# Mutating an antibody Fv against an ArsR family regulator

The target is a DNA-binding ArsR family transcriptional regulator from Gammaproteobacteria.

Target sequence: MKRQTAINAFAALAHDVRLGIFQRLVEAGPAGMAAGRIADKLAISPSSLTFHIAHLERAGLVHSRREGRSIIYSADFGAMGSLVDFLTDKCCGGQPEVCRDLGRKQHKAS

Starting Fv, with heavy (HC) and light (LC) chains each numbered sequentially: VH: EVQLVESGGGLVQPGGSLRLSCAASGFTFNYYVIHWVRQAPGKGLEWVARINPGQGYTRYADSVKGRFTISADTSKNTAYLQMNSLRAEDTAVYYCSRQDLIIDRALDVWGQGTLVTVSS VL: DIQMTQSPSSLSASVGDRVTITCRASQDIYNFLAWYQQKPGKAPKLLIYSGSTLQSGVPSRFSGSRSGTDFTLTISSLQPEDFATYYCQQDLSAYFTFGQGTKVEIK

Modelled complex:
């Protein structure tokens, strides 16, 4: 992951609403969630959702697809993994055990 | 200490009005959605309404839409439920509760409830 | 419009028993389900959120699980303080809905 891409992703996540959107989409998994459901879950207006989720989409953290009349948003789990890898590159002063299992804490489900 | 305290319940005739208050303390009010949930005597829980105080965005159960109005005064850390055109089926204990917008912990704090009785 | 079908409506159990309460959603709610405990004359208390995450201060004998639209609350070894009514609740929709409740009584 390029440095500027990582900076843009962190900037997109540094907002209460956008962090909430992203976390809800991570919880929804690869299937994603309809725009109306996201707005309902966060108790925000449709226009507020559209504004903020576009910022996440431009940063490569979410993507969308159309299913009939609905727009379904999903977290980009590949981008999320790349961002974690960027943070942990050359990790922990040469003590890999300090950073061991960081990826597992984000999404280890059996 | 995180607290929600309801007040304003009482006895009212059908067609009457009451205003309930939910006073919040011990947390940043604007970071939470405030909900009203009611429980008729001997019955289960029924969600009534919610407000995002920071945006003023609201939602209502169909059973109360057009008759009840939820509002908030962020300077007083207080939410309100204005109940108009009250009916016998509105008789219940009314709870307020909060929901974190970011962390999503469901309804993690509840008030003690205030009783509303609608009777002729 | 999401209905929650909770069962059983009541059960009798002894201290030490394993207790299971089930809640079915009428449509996919992902993990957006919470469990509450309510004792007579008291407000509900959050036990579990996001389907399986214990609220702070809740004993580890409580657990939640999901299989599709079926959610289960389990009390692994019932204690005297666990005799109460339990409710599930979906919080995906803006229009929150609760299960009908399960009263757990001492046998």
């Amino acid at each position: 992951m390029k440095r500027q891409t990582a900076i843009n992703a962190f900037a997109a996540l540094a907002h209460d609403v956008r962090l909430g959107i992203f976390q809800r989409l991570v919880e929804a998994g690869p299937a994603g969630m309809a725009a109306g459901r996201i707005a309902d879950k966060l108790a925000i207006s449709p226009s507020s959702l559209t504004f903020h989720i576009a910022h996440l989409e431009r940063a490569g953290l979410v993507h969308s697809r159309r299913e009939g009349r609905s727009i379904i948003y999903s977290a980009d789990f590949g981008a999320m993994g790349s961002l974690v890898d960027f943070l942990t590159d050359k990790c922990c002063g040469g003590q890999p055990e300090v950073c061991r299992d960081l990826g597992r804490k984000q999404h280890k489900a059996s | 200490e995180v607290q929600l305290v309801e007040s304003g319940g009482g006895l009212v005739q059908p067609g009457g009005s009451l205003r309930l208050s939910c006073a919040a303390s011990g947390f940043t009010f604007n970071y939470y959605v405030i909900h009203w949930v009611r429980q008729a005597p001997g019955k289960g829980l029924e969600w009534v309404a919610r407000i995002n105080p920071g945006q003023g965005y609201t939602r209502y159960a169909d059973s109360v839409k057009g008759r009840f109005t939820i509002s908030a005064d962020t300077s007083k850390n207080t939410a309100y439920l204005q109940m108009n055109s009250l009916r016998a089926e509105d008789t219940a204990v009314y709870y307020c509760s909060r929901q974190d917008l970011i962390i999503d912990r469901a309804l993690d704090v509840w008030g003690q409830g205030t009783l509303v009785t609608v009777s002729s | 419009d999401i209905q929650m079908t909770q069962s059983p409506s009541s059960l009798s159990a002894s201290v030490g028993d394993r207790v299971t309460i089930t809640c079915r959603a009428s449509q996919d709610i992902y993990n957006f389900l919470a469990w509450y405990q309510q004792k007579p004359g008291k407000a509900p208390k959050l036990l579990i959120y996001s389907g399986s995450t214990l609220q702070s201060g809740v004993p580890s004998r409580f657990s939640g699980s999901r299989s599709g639209t079926d959610f289960t609350l389990t009390i692994s070894s019932l204690q005297p303080e666990d005799f109460a009514t339990y409710y599930c609740q979906q919080d995906l929709s803006a229009y929150f809905t609760f299960g009908q409740g399960t009263k757990v009584e001492i046998k």

All structures and binding effects here are computed predictions, not experimental measurements.

1. What do HC R59K in CDR-H2 and HC I102T in CDR-H3 do to the starting design? Predicted binding is weaker. HC R59 forms a salt bridge with target D40, which lysine only grazes. HC I102 rests against target D16 and L19 and hydrogen-bonds to R24 through its backbone; the smaller, polar threonine loses these contacts. Either loss could be responsible, and the starting design remains the parent.

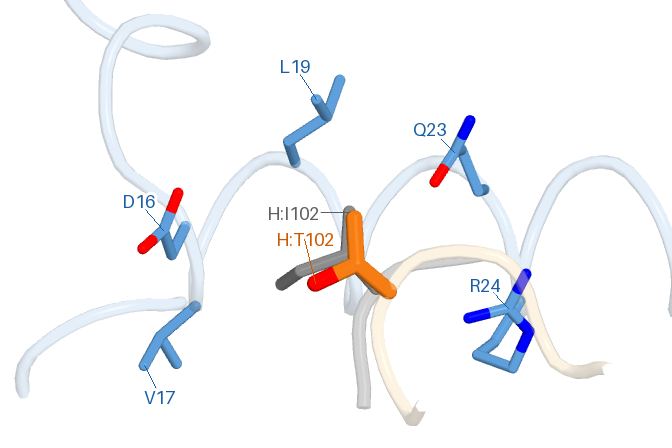
HC I102T near target D16, L19 and R24, with the old side chain gray, the new one orange and target residues blue. Dashes in these pictures mark polar contacts in a single prediction; the text follows the consensus of the predictions, so the two can differ.

2. How do HC Y57V (CDR-H2), L101I and D104N (both CDR-H3) fare? They are predicted to be tolerated, without gain, so the parent stays. Valine shifts contact from target I44 and S45 to A43 and I44. Isoleucine leaves target L42 but adds a backbone hydrogen bond to R24. Asparagine trades the salt bridge with target K41 for a hydrogen bond while removing a negative charge near E27, effects that may cancel.

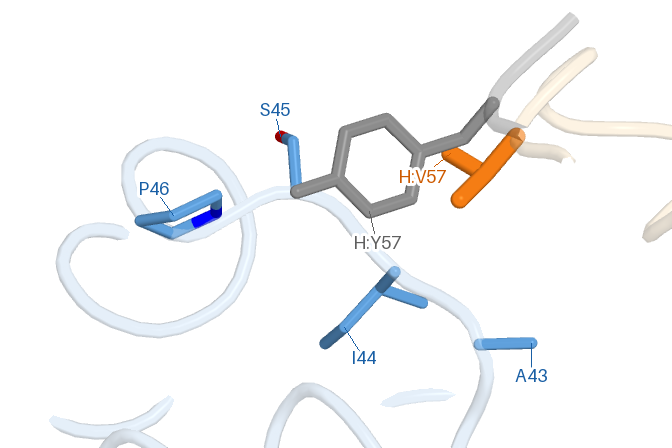
HC Y57V beside target A43, I44 and S45.

3. What follows from HC I103K in CDR-H3 with LC F32L in CDR-L1? The pair is predicted to be very harmful and is dropped. No reliable complex emerges, so explanations are tentative. Leucine removes a ring lying against target R24, E27, M33 and K41, while lysine could bring a positive charge near R24.

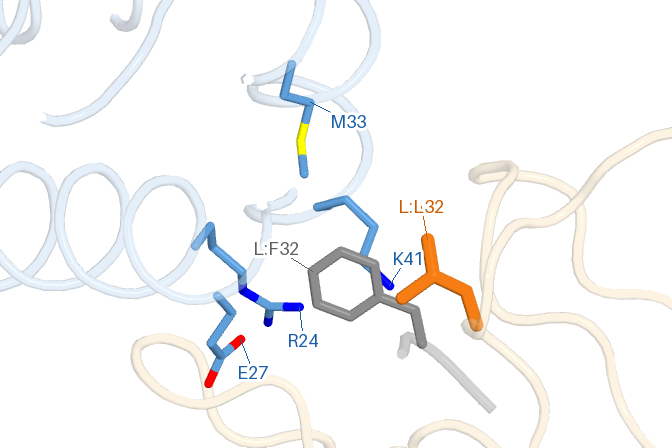
LC F32L among target R24, E27, M33 and K41.

4. How does the parent respond to HC N52M (CDR-H2) and LC S93W (CDR-L3)? Predicted binding is much weaker, and neither is kept. The variant cannot be placed dependably. Methionine lacks the amide with which HC N52 can hydrogen-bond to the backbone of target A43, and tryptophan may be too bulky where serine just brushes target R37.

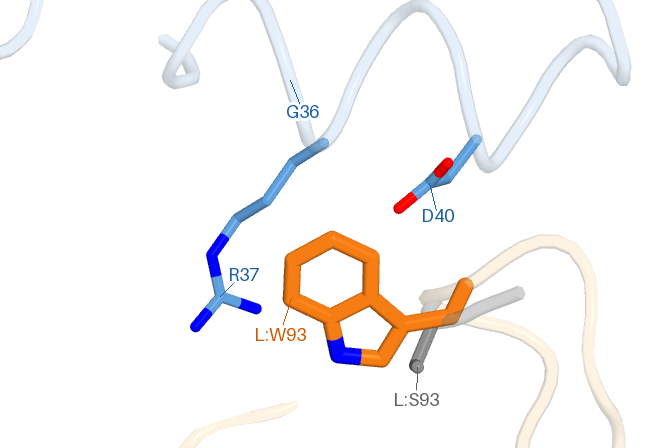
LC S93W near target R37 and D40.

5. What about HC Y57W and Q99R (CDR-H3) with LC S93Y? The set is computed to be highly unfavorable and is discarded. Its binding geometry is unresolved. All three side chains grow, possibly crowding the interface, and arginine may repel target K41, which HC Q99 lightly contacts.

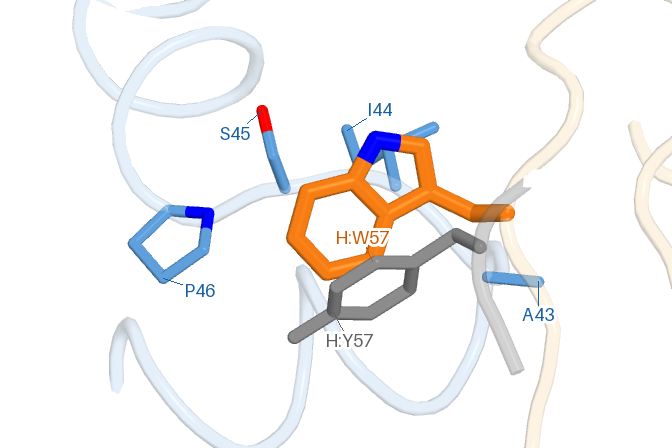
HC Y57W by target I44, S45 and P46.

6. What is the effect of HC N52F with LC Y30I in CDR-L1? It is predicted to be severely damaging, so the parent stands. Phenylalanine touches target A43, and isoleucine still meets A28 and M33, but the hydrogen bonds to the A43 and G32 backbones vanish. LC L92 also loses target M33. Nonpolar contact seems a poor substitute for these bonds.

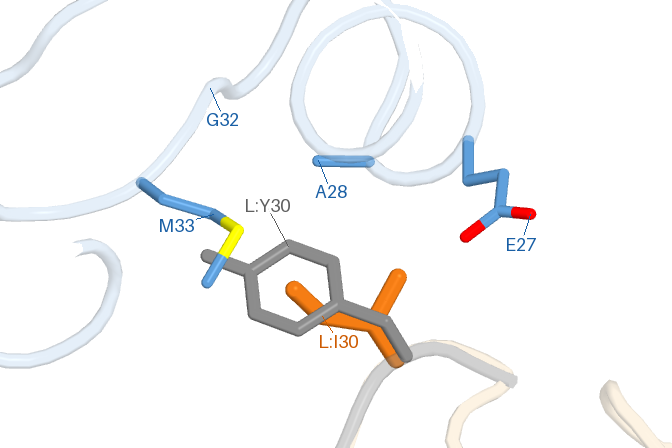
LC Y30I beside target A28, G32 and M33.

7. How do HC R50Y and Y57F, both in CDR-H2, compare with the parent? They are predicted to be harmless but no better, and are not adopted. Tyrosine keeps contact with target A43 while giving up arginine's hydrogen bond to the D40 backbone, and LC L92 loses target M33. Phenylalanine covers target A43 through S45, suggesting that the HC Y57 hydroxyl is dispensable.

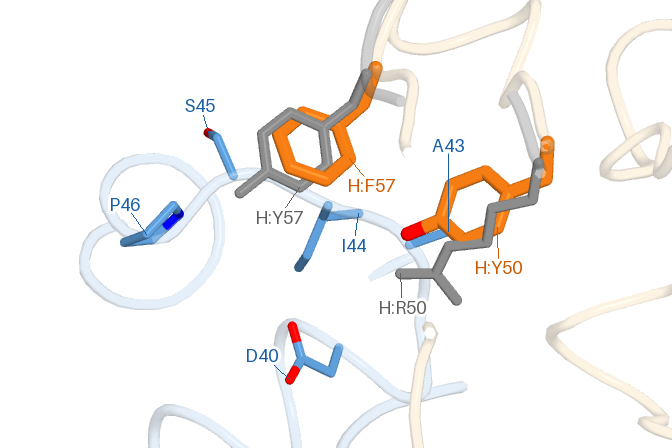
HC Y57F and R50Y along target D40, A43, I44 and S45.

8. What happens with HC R50G, L101F and I102L? Predicted binding is far weaker, and all are left behind. No trustworthy arrangement is found. Glycine removes the side chain reaching target D40 and A43, while the other mutations may fit poorly against L42 and L19.

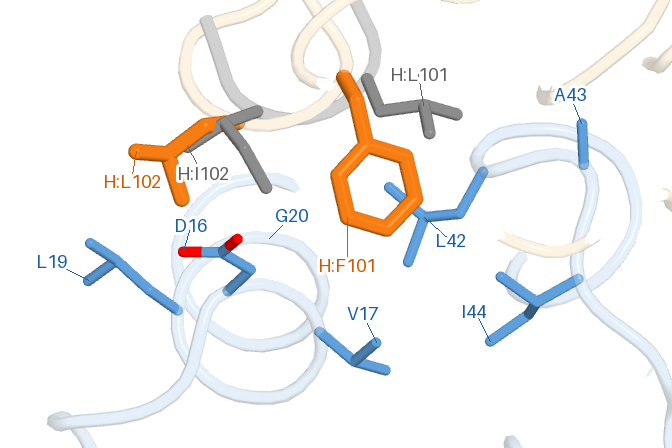
HC I102L and L101F near target D16, L19 and L42.

9. And HC Q55L (CDR-H2), L101M and I102P? These are computed to be strongly unfavorable, leaving the parent unchanged. The docking is too uncertain to show why. Proline restricts the backbone and could disturb the hydrogen bond to target R24, but the mutations beside I44 and L42 may also contribute.

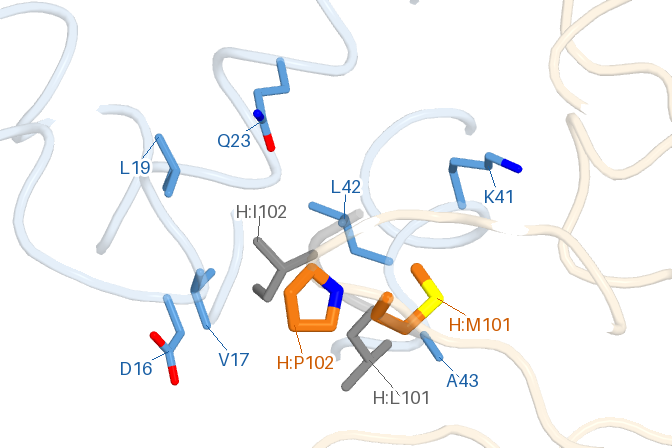
HC I102P and L101M, overlaid on the parent's pose, near target D16, L19 and L42.

10. What comes of LC F32Y with LC T53N in CDR-L2? The pair is predicted to be helpful and forms the new parent. Tyrosine preserves the ring's contacts with target R24, E27, M33 and K41 and adds a hydrogen bond to E27, whose carboxylate suits a hydroxyl donor. LC position 53 makes no persistent contact either way, so tyrosine is the likelier cause, though it is not tested alone.

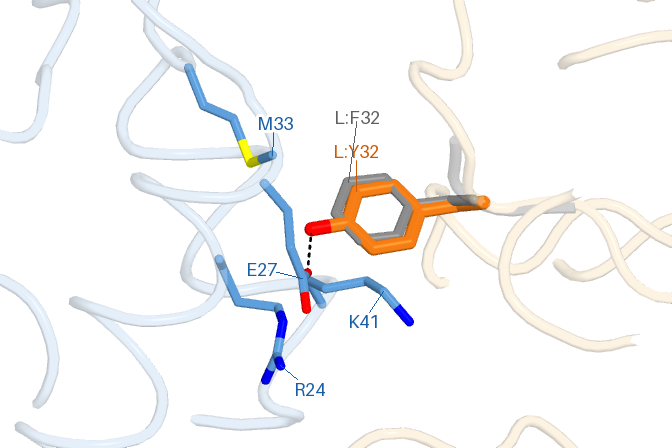
LC F32Y among target R24, E27, M33 and K41.

11. How does this parent take HC N52M with LC Y32W and L92Q (CDR-L3)? Predicted binding is much weaker, so none carries forward. Methionine loses both the contact and the hydrogen bond with target A43. Tryptophan still bonds to target E27 but lies less closely against it. Glutamine gains hydrogen bonds to target R37, while LC Q27 loses its own. Every HC N52 replacement so far accompanies a large decline, which points toward that position.

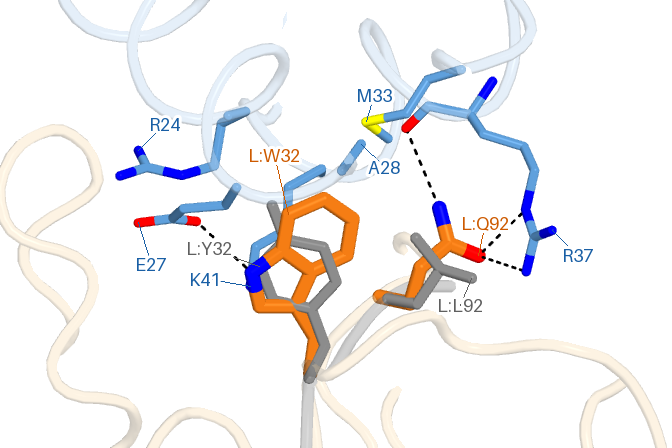
LC Y32W and L92Q near target E27, M33, R37 and K41.

12. What do HC I102V and A106G, both in CDR-H3, change? The pair is computed to be neutral, and the parent is retained. Valine keeps the contacts with target D16 and L19 and the backbone bond to R24, while HC position 106 stays clear of the target. Valine and threonine have similar shapes, so the contrast with trial 1 hints that nonpolar character matters here.

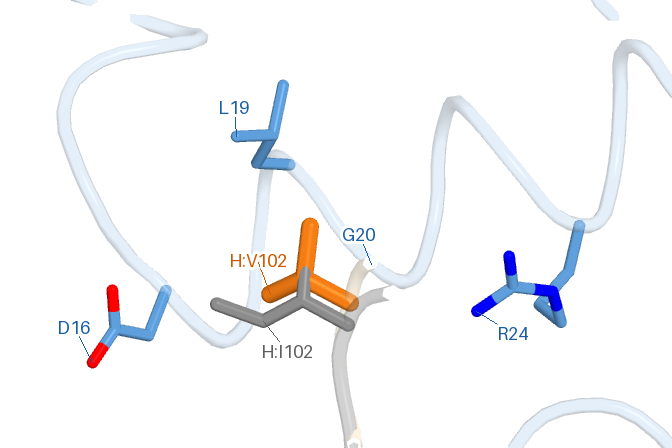
HC I102V beside target D16, L19 and R24.

13. What results from HC Y57S with the reversion LC Y32F? The combination is predicted to be very harmful and is rejected. Serine only skims target A43 and I44, where tyrosine lay against I44 and S45, and phenylalanine forfeits the hydrogen bond to E27. Both losses plausibly count.

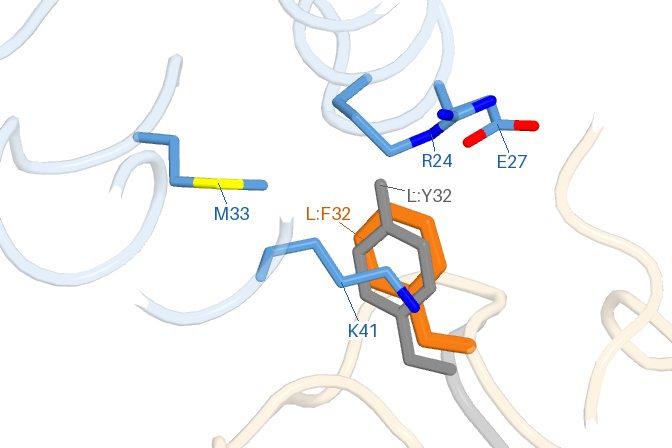
LC Y32F among target R24, E27, M33 and K41.

14. Where do HC T28N (CDR-H1), HC Y57V and LC L92D lead? Predicted binding is about the same, so the parent holds. HC position 28 stays off the target, and valine spans target A43 through S45. Aspartate replaces leucine's contact with target R37 by a salt bridge. R37 also gains bonds to LC D28 and Y30 but loses LC Q27, apparently an even exchange.

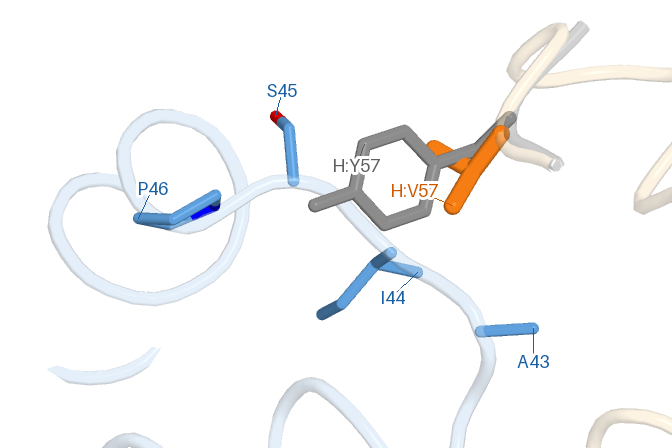
HC Y57V along target A43, I44 and S45.

15. What does pairing HC L101D with LC Y30I do? It is computed to be highly unfavorable and is set aside. Isoleucine keeps target A28 but loses M33 and the bond to the G32 backbone. Aspartate puts a charge by nonpolar target L42, which leucine only brushes in this parent, and HC I102 loses target L19. LC Y30I also features in trial 6, making it a suspect without isolating it.

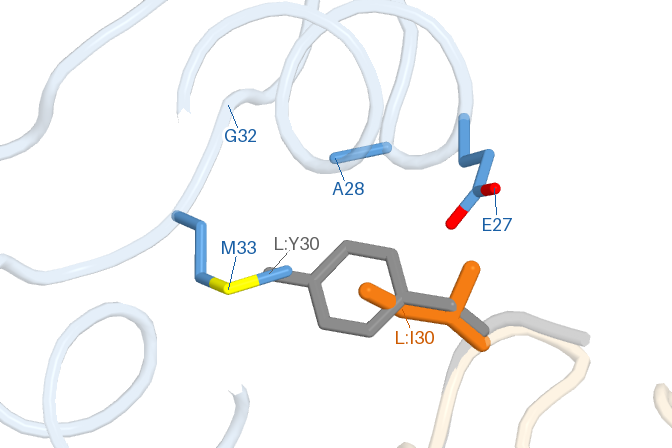
LC Y30I near target A28, G32 and M33.

16. What is the outcome of HC Q55E, Y57V and I103L? The set is predicted to be advantageous and becomes the parent. Glutamate stays against target I44 and gains a hydrogen bond to S48, whose hydroxyl suits a carboxylate acceptor. Valine covers target A43 through S45, and leucine, like isoleucine, scarcely reaches R24. Since HC Y57V appears in two neutral trials, the new bond is the most plausible source of the gain.

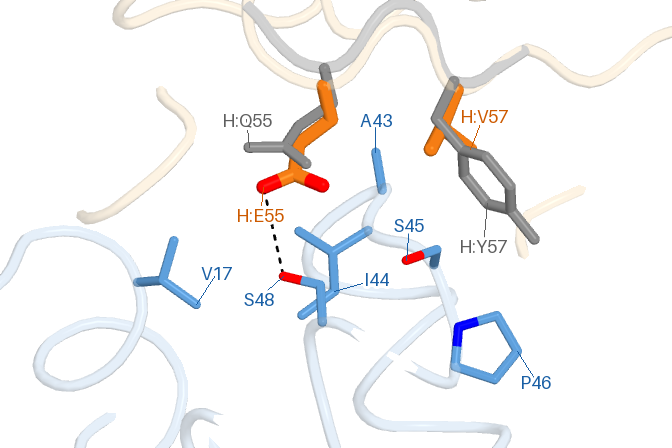
HC Y57V and Q55E beside target A43, I44, S45 and S48.

17. How do HC V57L and LC L92Y perform? They are predicted to be severely damaging and are not kept. Leucine meets the same target residues as valine. Tyrosine bonds to the backbone of target R37 but loses M33; LC Q27 loses R37, and LC Y30 loses A28 and G32. New contacts from HC Y31 to target D16 and HC D104 to target R24 apparently cannot compensate. The bulky ring may be displacing CDR-L1.

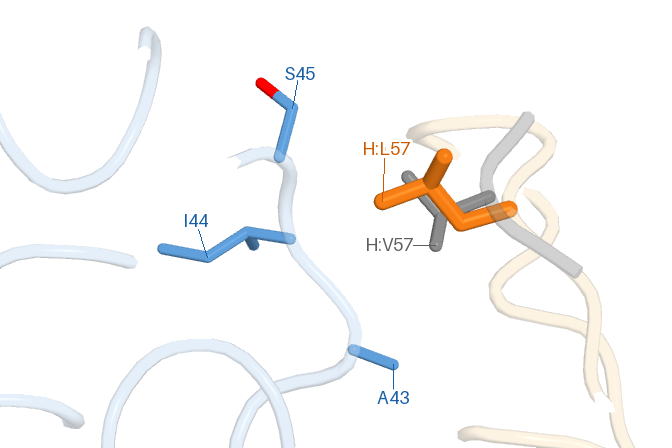
HC V57L along target A43, I44 and S45.

The best design comes from trial 16 and carries HC Q55E, Y57V and I103L with LC F32Y and T53N. Its predicted binding is stronger than the starting design's, with moderate confidence in the modelled interface.

Final sequence: VH: EVQLVESGGGLVQPGGSLRLSCAASGFTFNYYVIHWVRQAPGKGLEWVARINPGEGVTRYADSVKGRFTISADTSKNTAYLQMNSLRAEDTAVYYCSRQDLILDRALDVWGQGTLVTVSS VL: DIQMTQSPSSLSASVGDRVTITCRASQDIYNYLAWYQQKPGKAPKLLIYSGSNLQSGVPSRFSGSRSGTDFTLTISSLQPEDFATYYCQQDLSAYFTFGQGTKVEIK

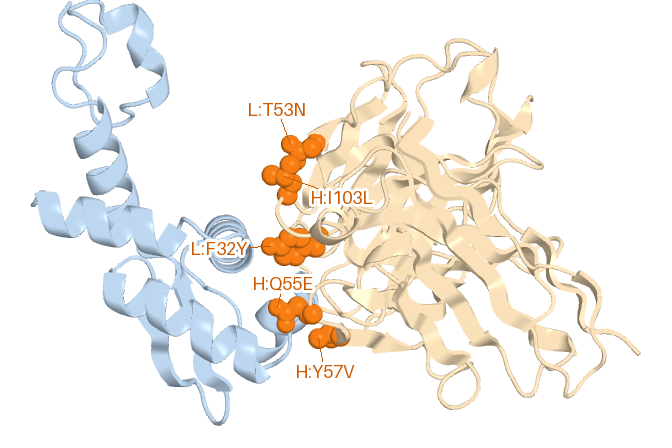
The final complex, with the target pale blue, the binder pale orange and side chains differing from the start as orange spheres.

Although no mutation is tested alone, the predictions favor close packing supported by specific hydrogen bonds. On the LC, they favor Y30 against target A28, G32 and M33, Y32 bonding to target E27, and leucine or aspartate at 92 beside target R37. On the HC, the target's A43–S48 stretch suits N52, E55 and valine or a six-membered aromatic ring at 57, while the patch around target L19 suits isoleucine or valine at 102. The best design also retains salt bridges from HC R59 to target D40 and from HC D104 and LC D91 to target K41.

The predictions argue against nonpolar replacements for HC N52, losing the ring at LC 30 or 32, small polar residues at HC 57 or 102, and bulky aromatics at LC 92 or 93.